Scientist: How does a small protein grip a site that combines the edge of a strand, whose backbone offers hydrogen bonds, with greasy side chains set among charged ones? The target is a Cthe-2314-like HEPN domain-containing protein from Bacteroidota, possibly just one domain of it.

Its sequence is: MQPSARILFNLTGNKSYYLWNGTEIYFSKLRSAYTDILNDKESDYLFFAFTILCASTLEYSLNYTLADYCIAKFGNQGYKAYFESYKGLGFKNKLLMSPFIISNGKYRMNENHSSFKKLEELIVLRNKILHNKELLKEFDCPINGECDNENIYIPIEKTTIEFELPYHDNYIELLTKDSCLSFGNAMGDFKNFIMTPSLCENITDNEMIIRLK

The starting minibinder, 92 residues long, is: SDDDYFKRRWQNPIQVYVQADEKTNDEKIVAVTRKILALREEFYKSYTKEDKQKDLDKLDKIVKDIKDPKERKKALKEFIQKVADDMNNDPN

Co-folded model of the target and the binder:
């Protein structure tokens, strides 16, 4: 079970703020999609959408948790500067640093844990799907020519351009039923460690988050 | 209190944070105080209707009994902060 809202009453002006906790809505949709994948192994559309939903759920949950932490730690007047700084972290760094930040340095992410590595893979894959800016691919365009001893020259009738498609990694091949289920399972571990206080008290039996003291 | 956040951050359904100053209208402080008490009754099972009425009675005494406007505003600001803190620290 999760909290529903934080209300910041600013009585010195005309505007107040609230932070609504939408994480359970995201996880509810993720669970529904996970069940659909279990029952429908043949849809690449579903795998594509599920991967995006996983990454979106992860990023939203990290941003919410950091905002909630800053409000609780620094209060109505002080939280904004800290949250703006944490919000500016890259997606992977939010995942890596959030256990340390929200525990005031008592815990850290176990970077060797399989679920953390799977979530790193998810972030990389999400970036390739949504933000791939490497549209222009570099390739070698050599000119083959005739050689006589030490000289290489190219007769006009033998000018060639050697060309291979340079892209051999196909991230779409990672969009399979098995990879989606693995991402979903890692999201379950993430939820248990970072979102649920009772499971945080059992961290010593689970290696995803390590106690520093 | 820092360890308390990490362990309990998901237990409180509603938490409130209040910012008021010397220019804040007394009526606005009273109205928001009543709203916070209503939110606590709605979302915190340990806070009974009887507890709410005791807090409302205290609020009413501040409004009725403190005649000096400056002293009244100070008391209202202290009370709304106490009410918010009590709610945020209620374990349910």
């Amino acid at each position: 079970m999760q909290p529903s809202a934080r209300i910041l009453f600013n009585l010195t002006g005309n505007k107040s703020y609230y932070l609504w906790n939408g994480t359970e809505i995201y996880f509810s949709k993720l669970r529904s999609a996970y069940t659909d994948i279990l029952n429908d192994k043949e849809s690449d559309y579903l795998f594509f959408a599920f991967t995006i939903l996983c990454a979106s759920t992860l990023e939203y949950s990290l941003n919410y948790t950091l905002a909630d932490y800053c409000i609780a730690k620094f209060g109505n007047q002080g939280y904004k500067a800290y949250f703006e700084s944490y919000k500016g972290l890259g997606f992977k760094n939010k995942l890596l640093m959030s256990p340390f930040i929200i525990s005031n340095g008592k815990y850290r992410m176990n970077e060797n844990h399989s679920s953390f590595k799977k979530l790193e893979e998810l972030i990389v894959l999400r970036n390739k799907i949504l933000h791939n800016k490497e549209l222009l691919k570099e390739f070698d365009c050599p000119i083959n020519g005739e050689c006589d001893n030490e000289n290489i020259y190219i007769p006009i009738e033998k000018t060639t351009i050697e060309f291979e498609l340079p892209y051999h990694d196909n991230y779409i091949e990672l969009l399979t039923k098995d990879s989606c289920l693995s991402f979903g399972n890692a999201m379950g571990d993430f939820k248990n460690f970072i979102m649920t206080p009772s499971l945080c008290e059992n961290i010593t039996d689970n290696e995803m988050i390590i106690r520093l003291k | 209190s820092d360890d308390d956040y990490f362990k309990r951050r998901w237990q409180n359904p509603i938490q409130v944070y209040v910012q008021a100053d010397e220019k804040t209208n007394d009526e606005k402080i009273v109205a928001v105080t009543r709203k916070i008490l209503a939110l606590r009754e709605e979302f915190y099972k340990s806070y009974t209707k009887e507890d709410k009425q005791k807090d409302l009675d205290k609020l009413d005494k501040i409004v009725k009994d403190i005649k000096d406007p400056k002293e009244r505003k100070k008391a209202l600001k202290e009370f709304i902060q106490k009410v918010a803190d009590d709610m945020n620290n209620d374990p349910n």

Colleague: All structures and outcomes here are computed, not measured. The binder's strand, Ile14 to Gln19, pairs with target Ala5 to Leu11. Its first helix covers target Phe9 and Leu11, while its N-terminal loop lies against the target's helices. I mark the target's residues as such, and all others are the binder's.

Scientist: Each step mutates the running best, for now the starting design. What do Asp2Ser and Arg9Lys do?

Colleague: They make it far less likely to bind, by the model, and are dropped. In the N-terminal loop, Asp2 hydrogen-bonds to target Asn104, and Arg9 to the backbone of target Ile194. Shorter side chains may miss those partners, but the variant has no reliable placement to confirm it.

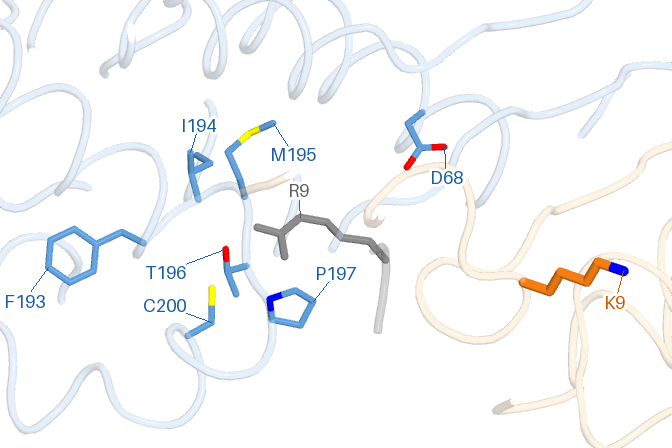
Arg9Lys overlaid on the earlier pose, with the old side chain gray, the new one orange and target residues, including Asp68 and Ile194, blue. The close-ups each come from a single predicted structure, whose polar contacts are dashed; some don't hold up in repeat predictions, and the text doesn't count them.

Scientist: And Val18Ala with Lys28Ala?

Colleague: Predicted binding becomes much less likely. Val18 in the strand and Lys28 in the first helix both rest against target Leu11, and Val18 also meets target Phe9. Alanines plausibly leave this hydrophobic patch uncovered, though the new complex is uncertain.

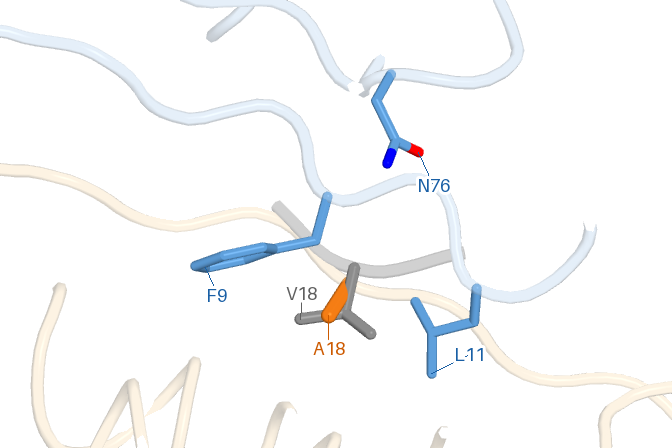
Val18Ala beside target Phe9, Leu11 and Asn76.

Scientist: What about Asn12Gly, Tyr17Phe and Ile29Val?

Colleague: The model finds this design far less likely to bind and cannot place it confidently. Tyr17 sits mid-strand among target Arg6, Leu8, Ile71 and Ala72, and phenylalanine removes its hydroxyl. Glycine may also loosen the loop where Asn12's backbone bonds to target Arg6. Helical Ile29 only grazes the target.

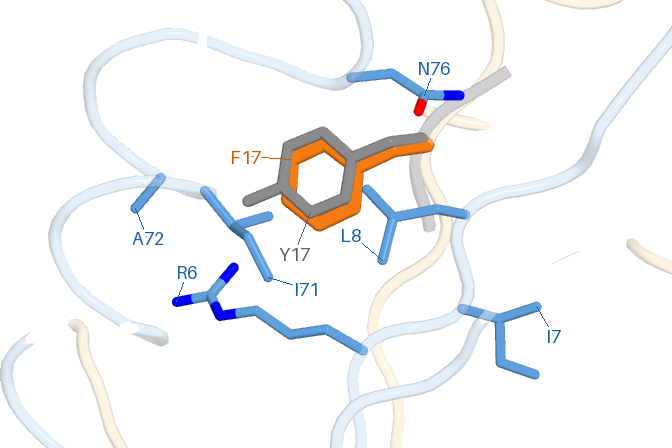
Tyr17Phe among target Arg6, Leu8, Ile71 and Ala72.

Scientist: How do Gln19Thr, Thr48Ser and Lys52Ala fare?

Colleague: The result is more likely to bind, by the model, and becomes the running best. At the strand's end, Thr19 keeps glutamine's backbone pairing with target Phe9 and Leu11, but hydrogen-bonds to target Asn76 where glutamine only leans on it. Threonine also suits strands. Positions 48 and 52 make no lasting target contact, so Thr19 is the likeliest cause, though it is not isolated.

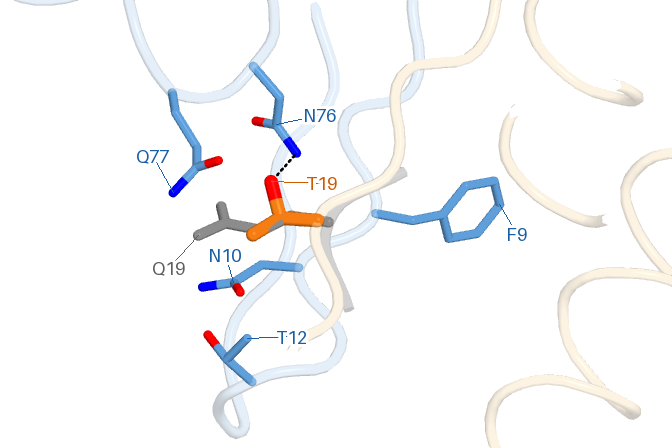
Gln19Thr near target Asn10, Asn76 and Gln77.

Scientist: What follows from Asn12Leu and Gln15Asn?

Colleague: A design predicted to be far less likely to bind. In the loop, Leu12 loses asparagine's backbone hydrogen bond to target Arg6. Asn15 preserves glutamine's strand pairing and its bond to that arginine, so the contacts explain little of so large a drop.

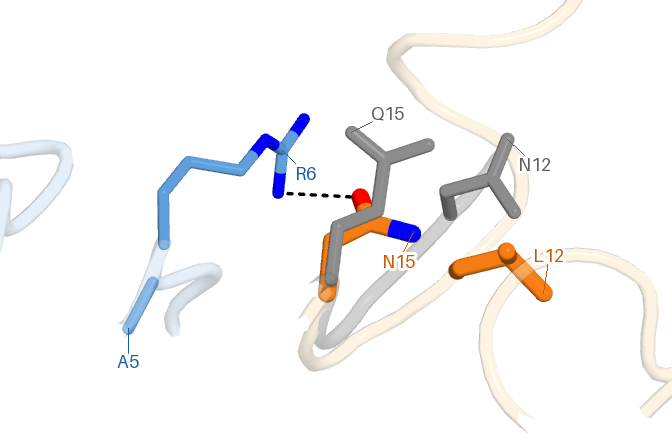
Gln15Asn and Asn12Leu with target Ala5 and Arg6.

Scientist: And Trp10Leu plus Ile29Met?

Colleague: Binding is about as likely as before in the model, so the running best stays. Loop residue Trp10 lies against target Thr196, whereas leucine only brushes the surface. Met29, like isoleucine, hardly reaches target Leu11. Neither original side chain seems essential.

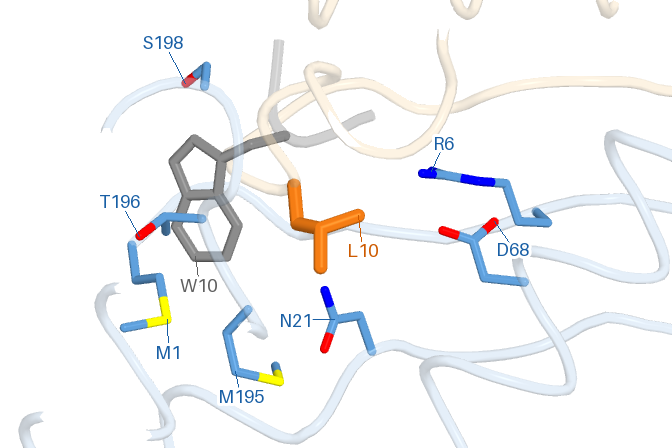
Trp10Leu near target Asn21, Met195 and Thr196.

Scientist: What happens with Lys7Glu and Lys35Met?

Colleague: The model rates the design more likely to bind, and both mutations carry forward. Lys7 only skims target Tyr107, while Glu7 hydrogen-bonds to it, and its negative charge may suit nearby target Lys106. In the first helix, Met35 lays a nonpolar chain against target Phe9, where lysine has no steady contact. Either could be responsible. Phe6 also gains target Ile194, although Arg9 and Asn12 lose backbone bonds to target Arg6.

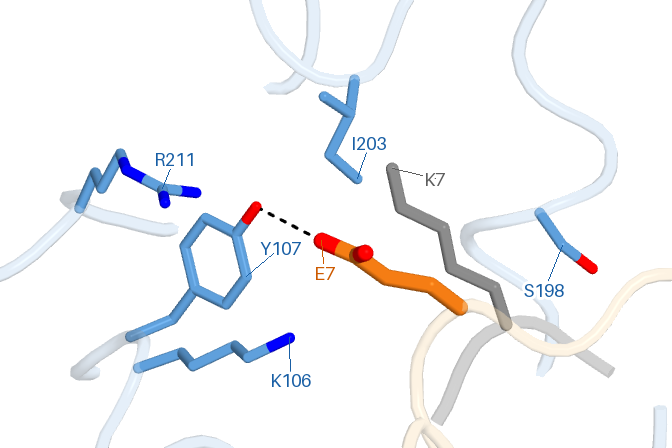
Lys7Glu beside target Lys106 and Tyr107.

Scientist: How about Arg9His, Asn12Tyr and Ile14Val?

Colleague: These leave it less likely to bind, by the model, and are not kept. His9 sits more closely against target Ser198 than arginine, and position 12 remains peripheral. In the strand, the smaller Val14 retains target Ile7 but loses target Ala5, while Phe6 loses target Ile194. Thinner hydrophobic contact may be the cost.

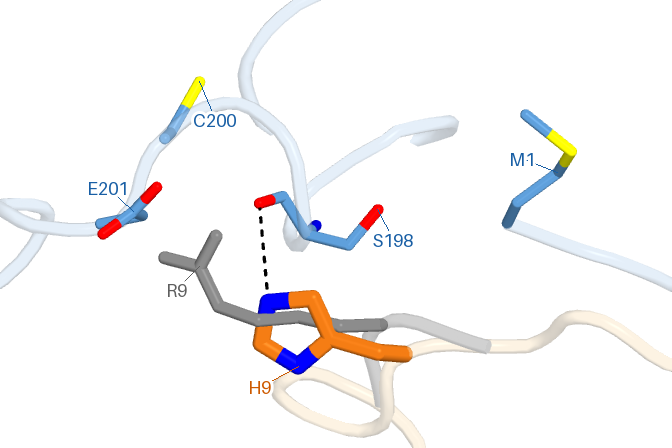
Arg9His near target Ser198, Cys200 and Glu201.

Scientist: And Asp3Gly with Gln15Tyr?

Colleague: The predicted chance of binding is essentially unchanged, and neither is adopted. Tyr15 keeps the strand pairing and lies along target Arg6, but lacks glutamine's hydrogen bond to it. Loop position 3 stays marginal. Phe6 gains a backbone bond to target Ile102 as Val16 loses target Ile7, so gains and losses may cancel.

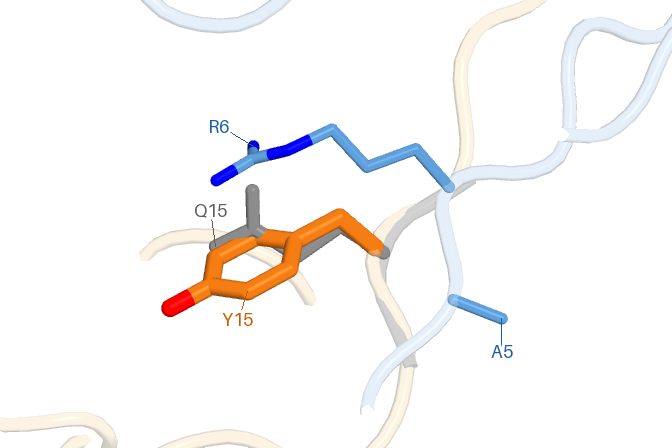
Gln15Tyr with target Ala5 and Arg6.

Scientist: What do Arg8Val, Gln15Asp and Val16Asp give?

Colleague: A variant much less likely to bind, by the model, with no dependable pose. Val16 normally touches target Ile7 and Phe9, where burying a carboxylate should be costly. Aspartates also form strands poorly, which may outweigh any attraction between Asp15 and target Arg6. Loop residue Arg8 has little contact to lose.

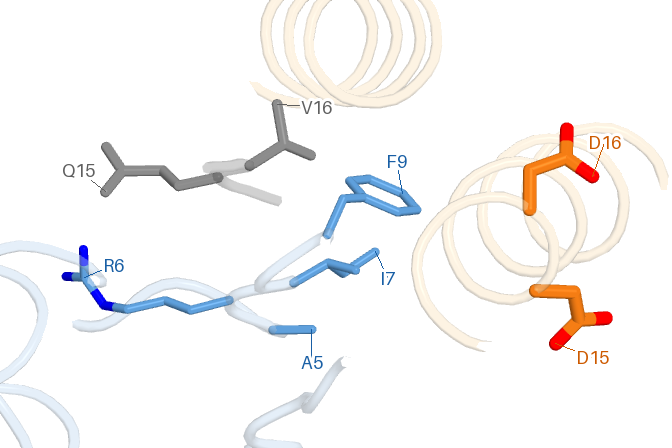
Gln15Asp and Val16Asp overlaid on the earlier pose, with target Arg6, Ile7 and Phe9.

Scientist: What about Glu7Lys and Thr19Gln, both starting residues?

Colleague: Together they make predicted binding far less likely. Lys7 forms a salt bridge with target Glu201 but gives up the hydrogen bond to target Tyr107, and Gln19 loses the one to target Asn76. This supports keeping Glu7 and Thr19 without showing which matters more.

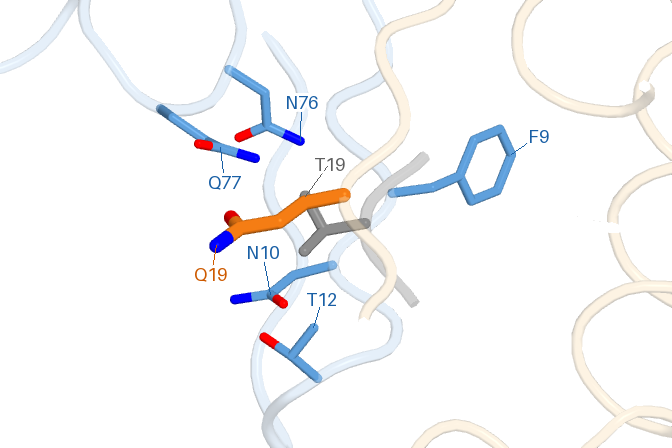
Thr19Gln near target Asn10, Asn76 and Gln77.

Scientist: And the step with Ile14Met, Thr24Val and Val32Ile?

Colleague: By the model, that design is much less likely to bind. In the loop after the strand, Thr24 hydrogen-bonds to the backbone of target Leu11. Valine has a similar shape but no hydroxyl, and the bond disappears. Met14 loses target Ala5, while helical Ile32 keeps valine's partners. Thr19 also loses its backbone pairing with target Phe9, suggesting a disturbed strand.

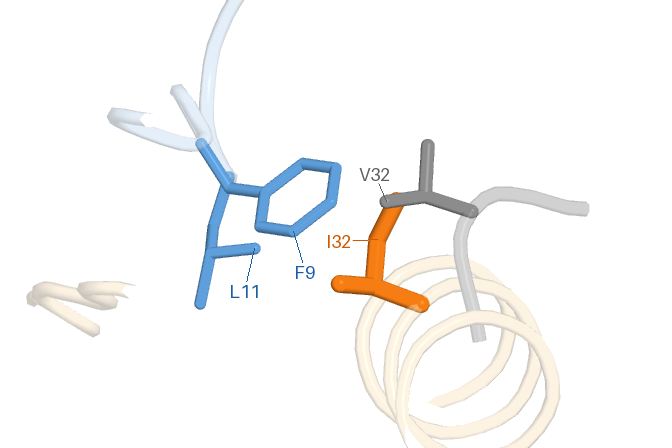
Val32Ile against target Phe9 and Leu11.

Scientist: How do Gln11Gly, Gln15Tyr and Tyr44Phe fare?

Colleague: Binding becomes more likely in the model, making this the running best. Tyr15 trades glutamine's hydrogen bond to target Arg6 for contact spanning target Pro3 and Arg6, and Pro13 gains a backbone bond to target Ser4. Gly11 hardly meets the target but may let its loop settle, while position 44 has no steady contact. Since Gln15Tyr brings no gain alongside Asp3Gly, it cannot simply take the credit.

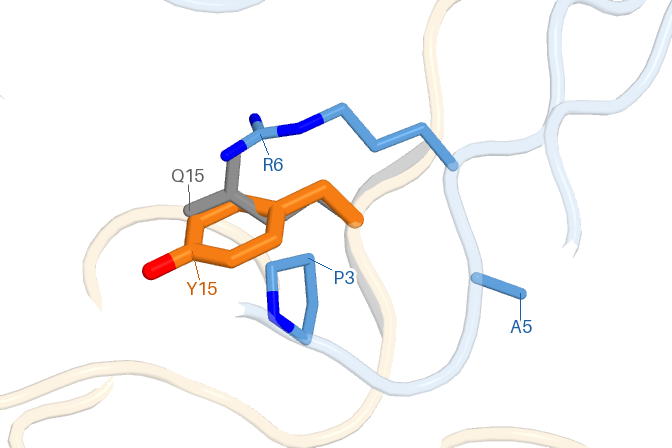
Gln15Tyr with target Pro3, Ala5 and Arg6.

Scientist: What comes of Tyr17His and Thr24Arg?

Colleague: The design is predicted to be far less likely to bind. His17 keeps tyrosine's strand pairing and hydrogen bond to target Arg6, but its smaller ring no longer nestles against target Arg6 and Asn76. Arg24 preserves threonine's contacts with target Leu11, though Val18 loses that partner. A poorer fit at either position is possible.

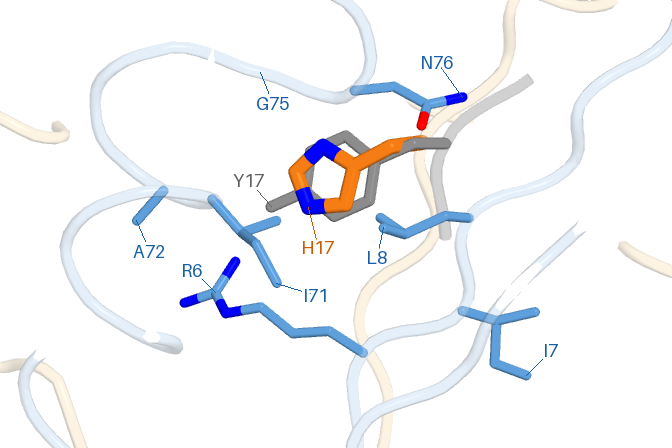
Tyr17His among target Arg6, Leu8, Ile71 and Asn76.

Scientist: And Tyr5Trp with Arg9Phe?

Colleague: Much less likely to bind, by the model. Tyr5 hydrogen-bonds to target Gln2 and Asp68 and fits against target Tyr69, Ala72 and Ile102, whereas Trp5 merely grazes target Asn104. Phe9 leaves arginine's partner, target Ser198, for target Arg6 and Ala72. The loop appears to shift, perhaps because tryptophan is too bulky for tyrosine's place.

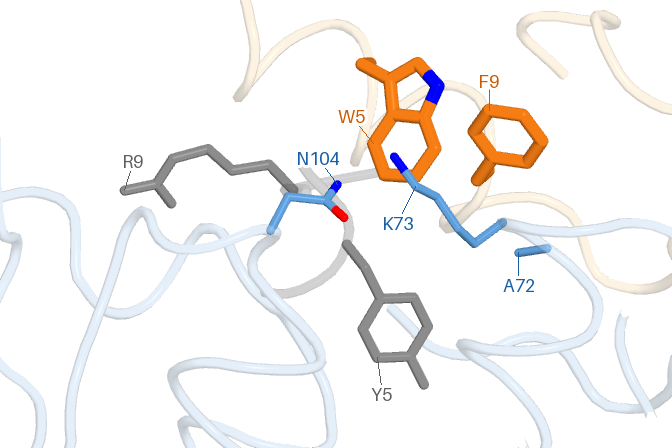
Tyr5Trp and Arg9Phe, with the old binder overlaid on the new pose, near target Ala72, Lys73 and Asn104.

Scientist: What about Phe6Leu, Tyr17Arg and Thr24Trp?

Colleague: Modelled binding is far less likely, and no trustworthy complex emerges. Phe6 occupies a largely hydrophobic pocket including target Ile102, Tyr107, Ile194 and Pro197, which leucine may underfill. Arg17 would bring positive charge near target Arg6, and Trp24 could crowd target Leu11. The effects cannot be separated.

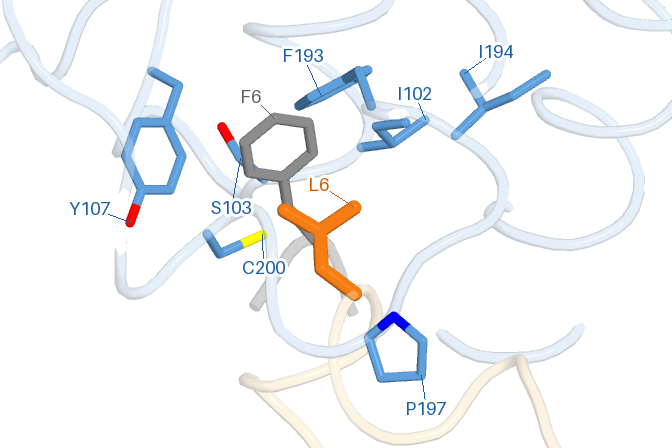
Phe6Leu among target Ile102, Tyr107, Ile194 and Pro197.

Scientist: And Tyr17Phe, Asp21Ala and Ile36Leu?

Colleague: The model judges this variant far less likely to bind and leaves its position unresolved. The mutations remove Tyr17's hydroxyl, trim loop residue Asp21 where it meets target Thr12, and reshape helical Ile36 against target Phe9. Both steps containing Tyr17Phe fare badly, hinting that the hydroxyl matters, but neither tests it alone.

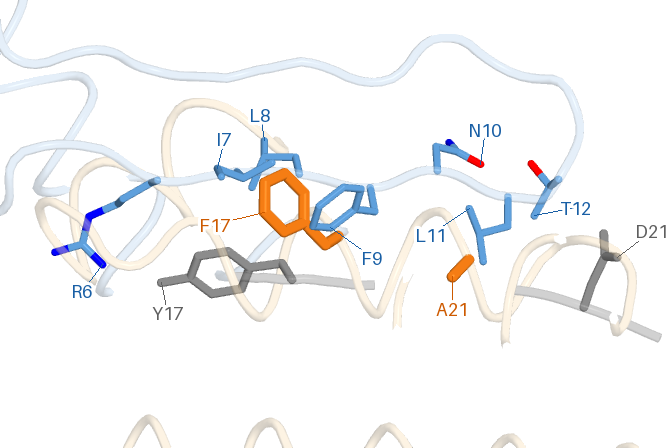
Tyr17Phe and Asp21Ala overlaid on the earlier pose, along target Arg6 to Thr12.

Scientist: Which design is best overall?

Colleague: The one carrying Lys7Glu, Gln11Gly, Gln15Tyr, Gln19Thr, Lys35Met, Tyr44Phe, Thr48Ser and Lys52Ala. By the model, it is far more likely to bind than the start, and its interface is confidently predicted.

Its sequence is: SDDDYFERRWGNPIYVYVTADEKTNDEKIVAVTRMILALREEFFKSYSKEDAQKDLDKLDKIVKDIKDPKERKKALKEFIQKVADDMNNDPN

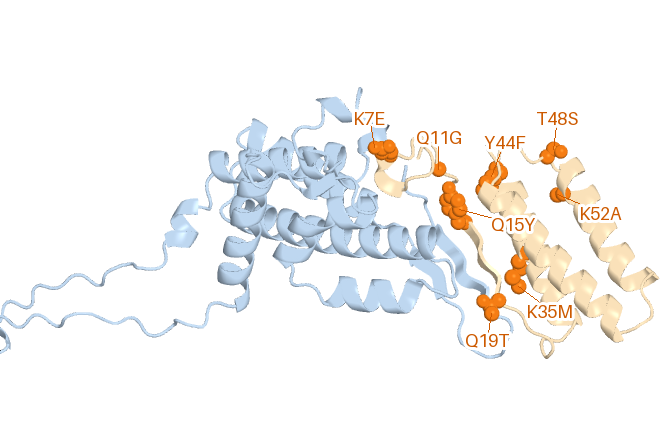
The whole final complex, with the target pale blue, the binder pale orange and side chains that differ from the start as orange spheres.

Scientist: So what does this target want from a binder?

Colleague: The predictions favor a backbone that pairs with target Ser4 to Leu11, backed by nonpolar side chains. Ile14, Val16, Val18, Val32, Met35 and Ile36 together cover target Ile7, Phe9 and Leu11. On the strand's other face, they favor tyrosine or glutamine at 15, tyrosine at 17 beside target Arg6, and threonine at 19 to bond with target Asn76. In the loops, they favor Tyr5 reaching target Asp68, Phe6 in the hydrophobic pocket, an acidic residue at 7 by target Lys106 and Tyr107, and a small hydrogen-bonding residue at 24.

Because the mutations come in groups, each preference is an inference. With that caution, the predictions argue against aspartates in the strand, trimming the cover over target Leu11, and replacing Tyr5, Phe6 or Tyr17, even with similar side chains.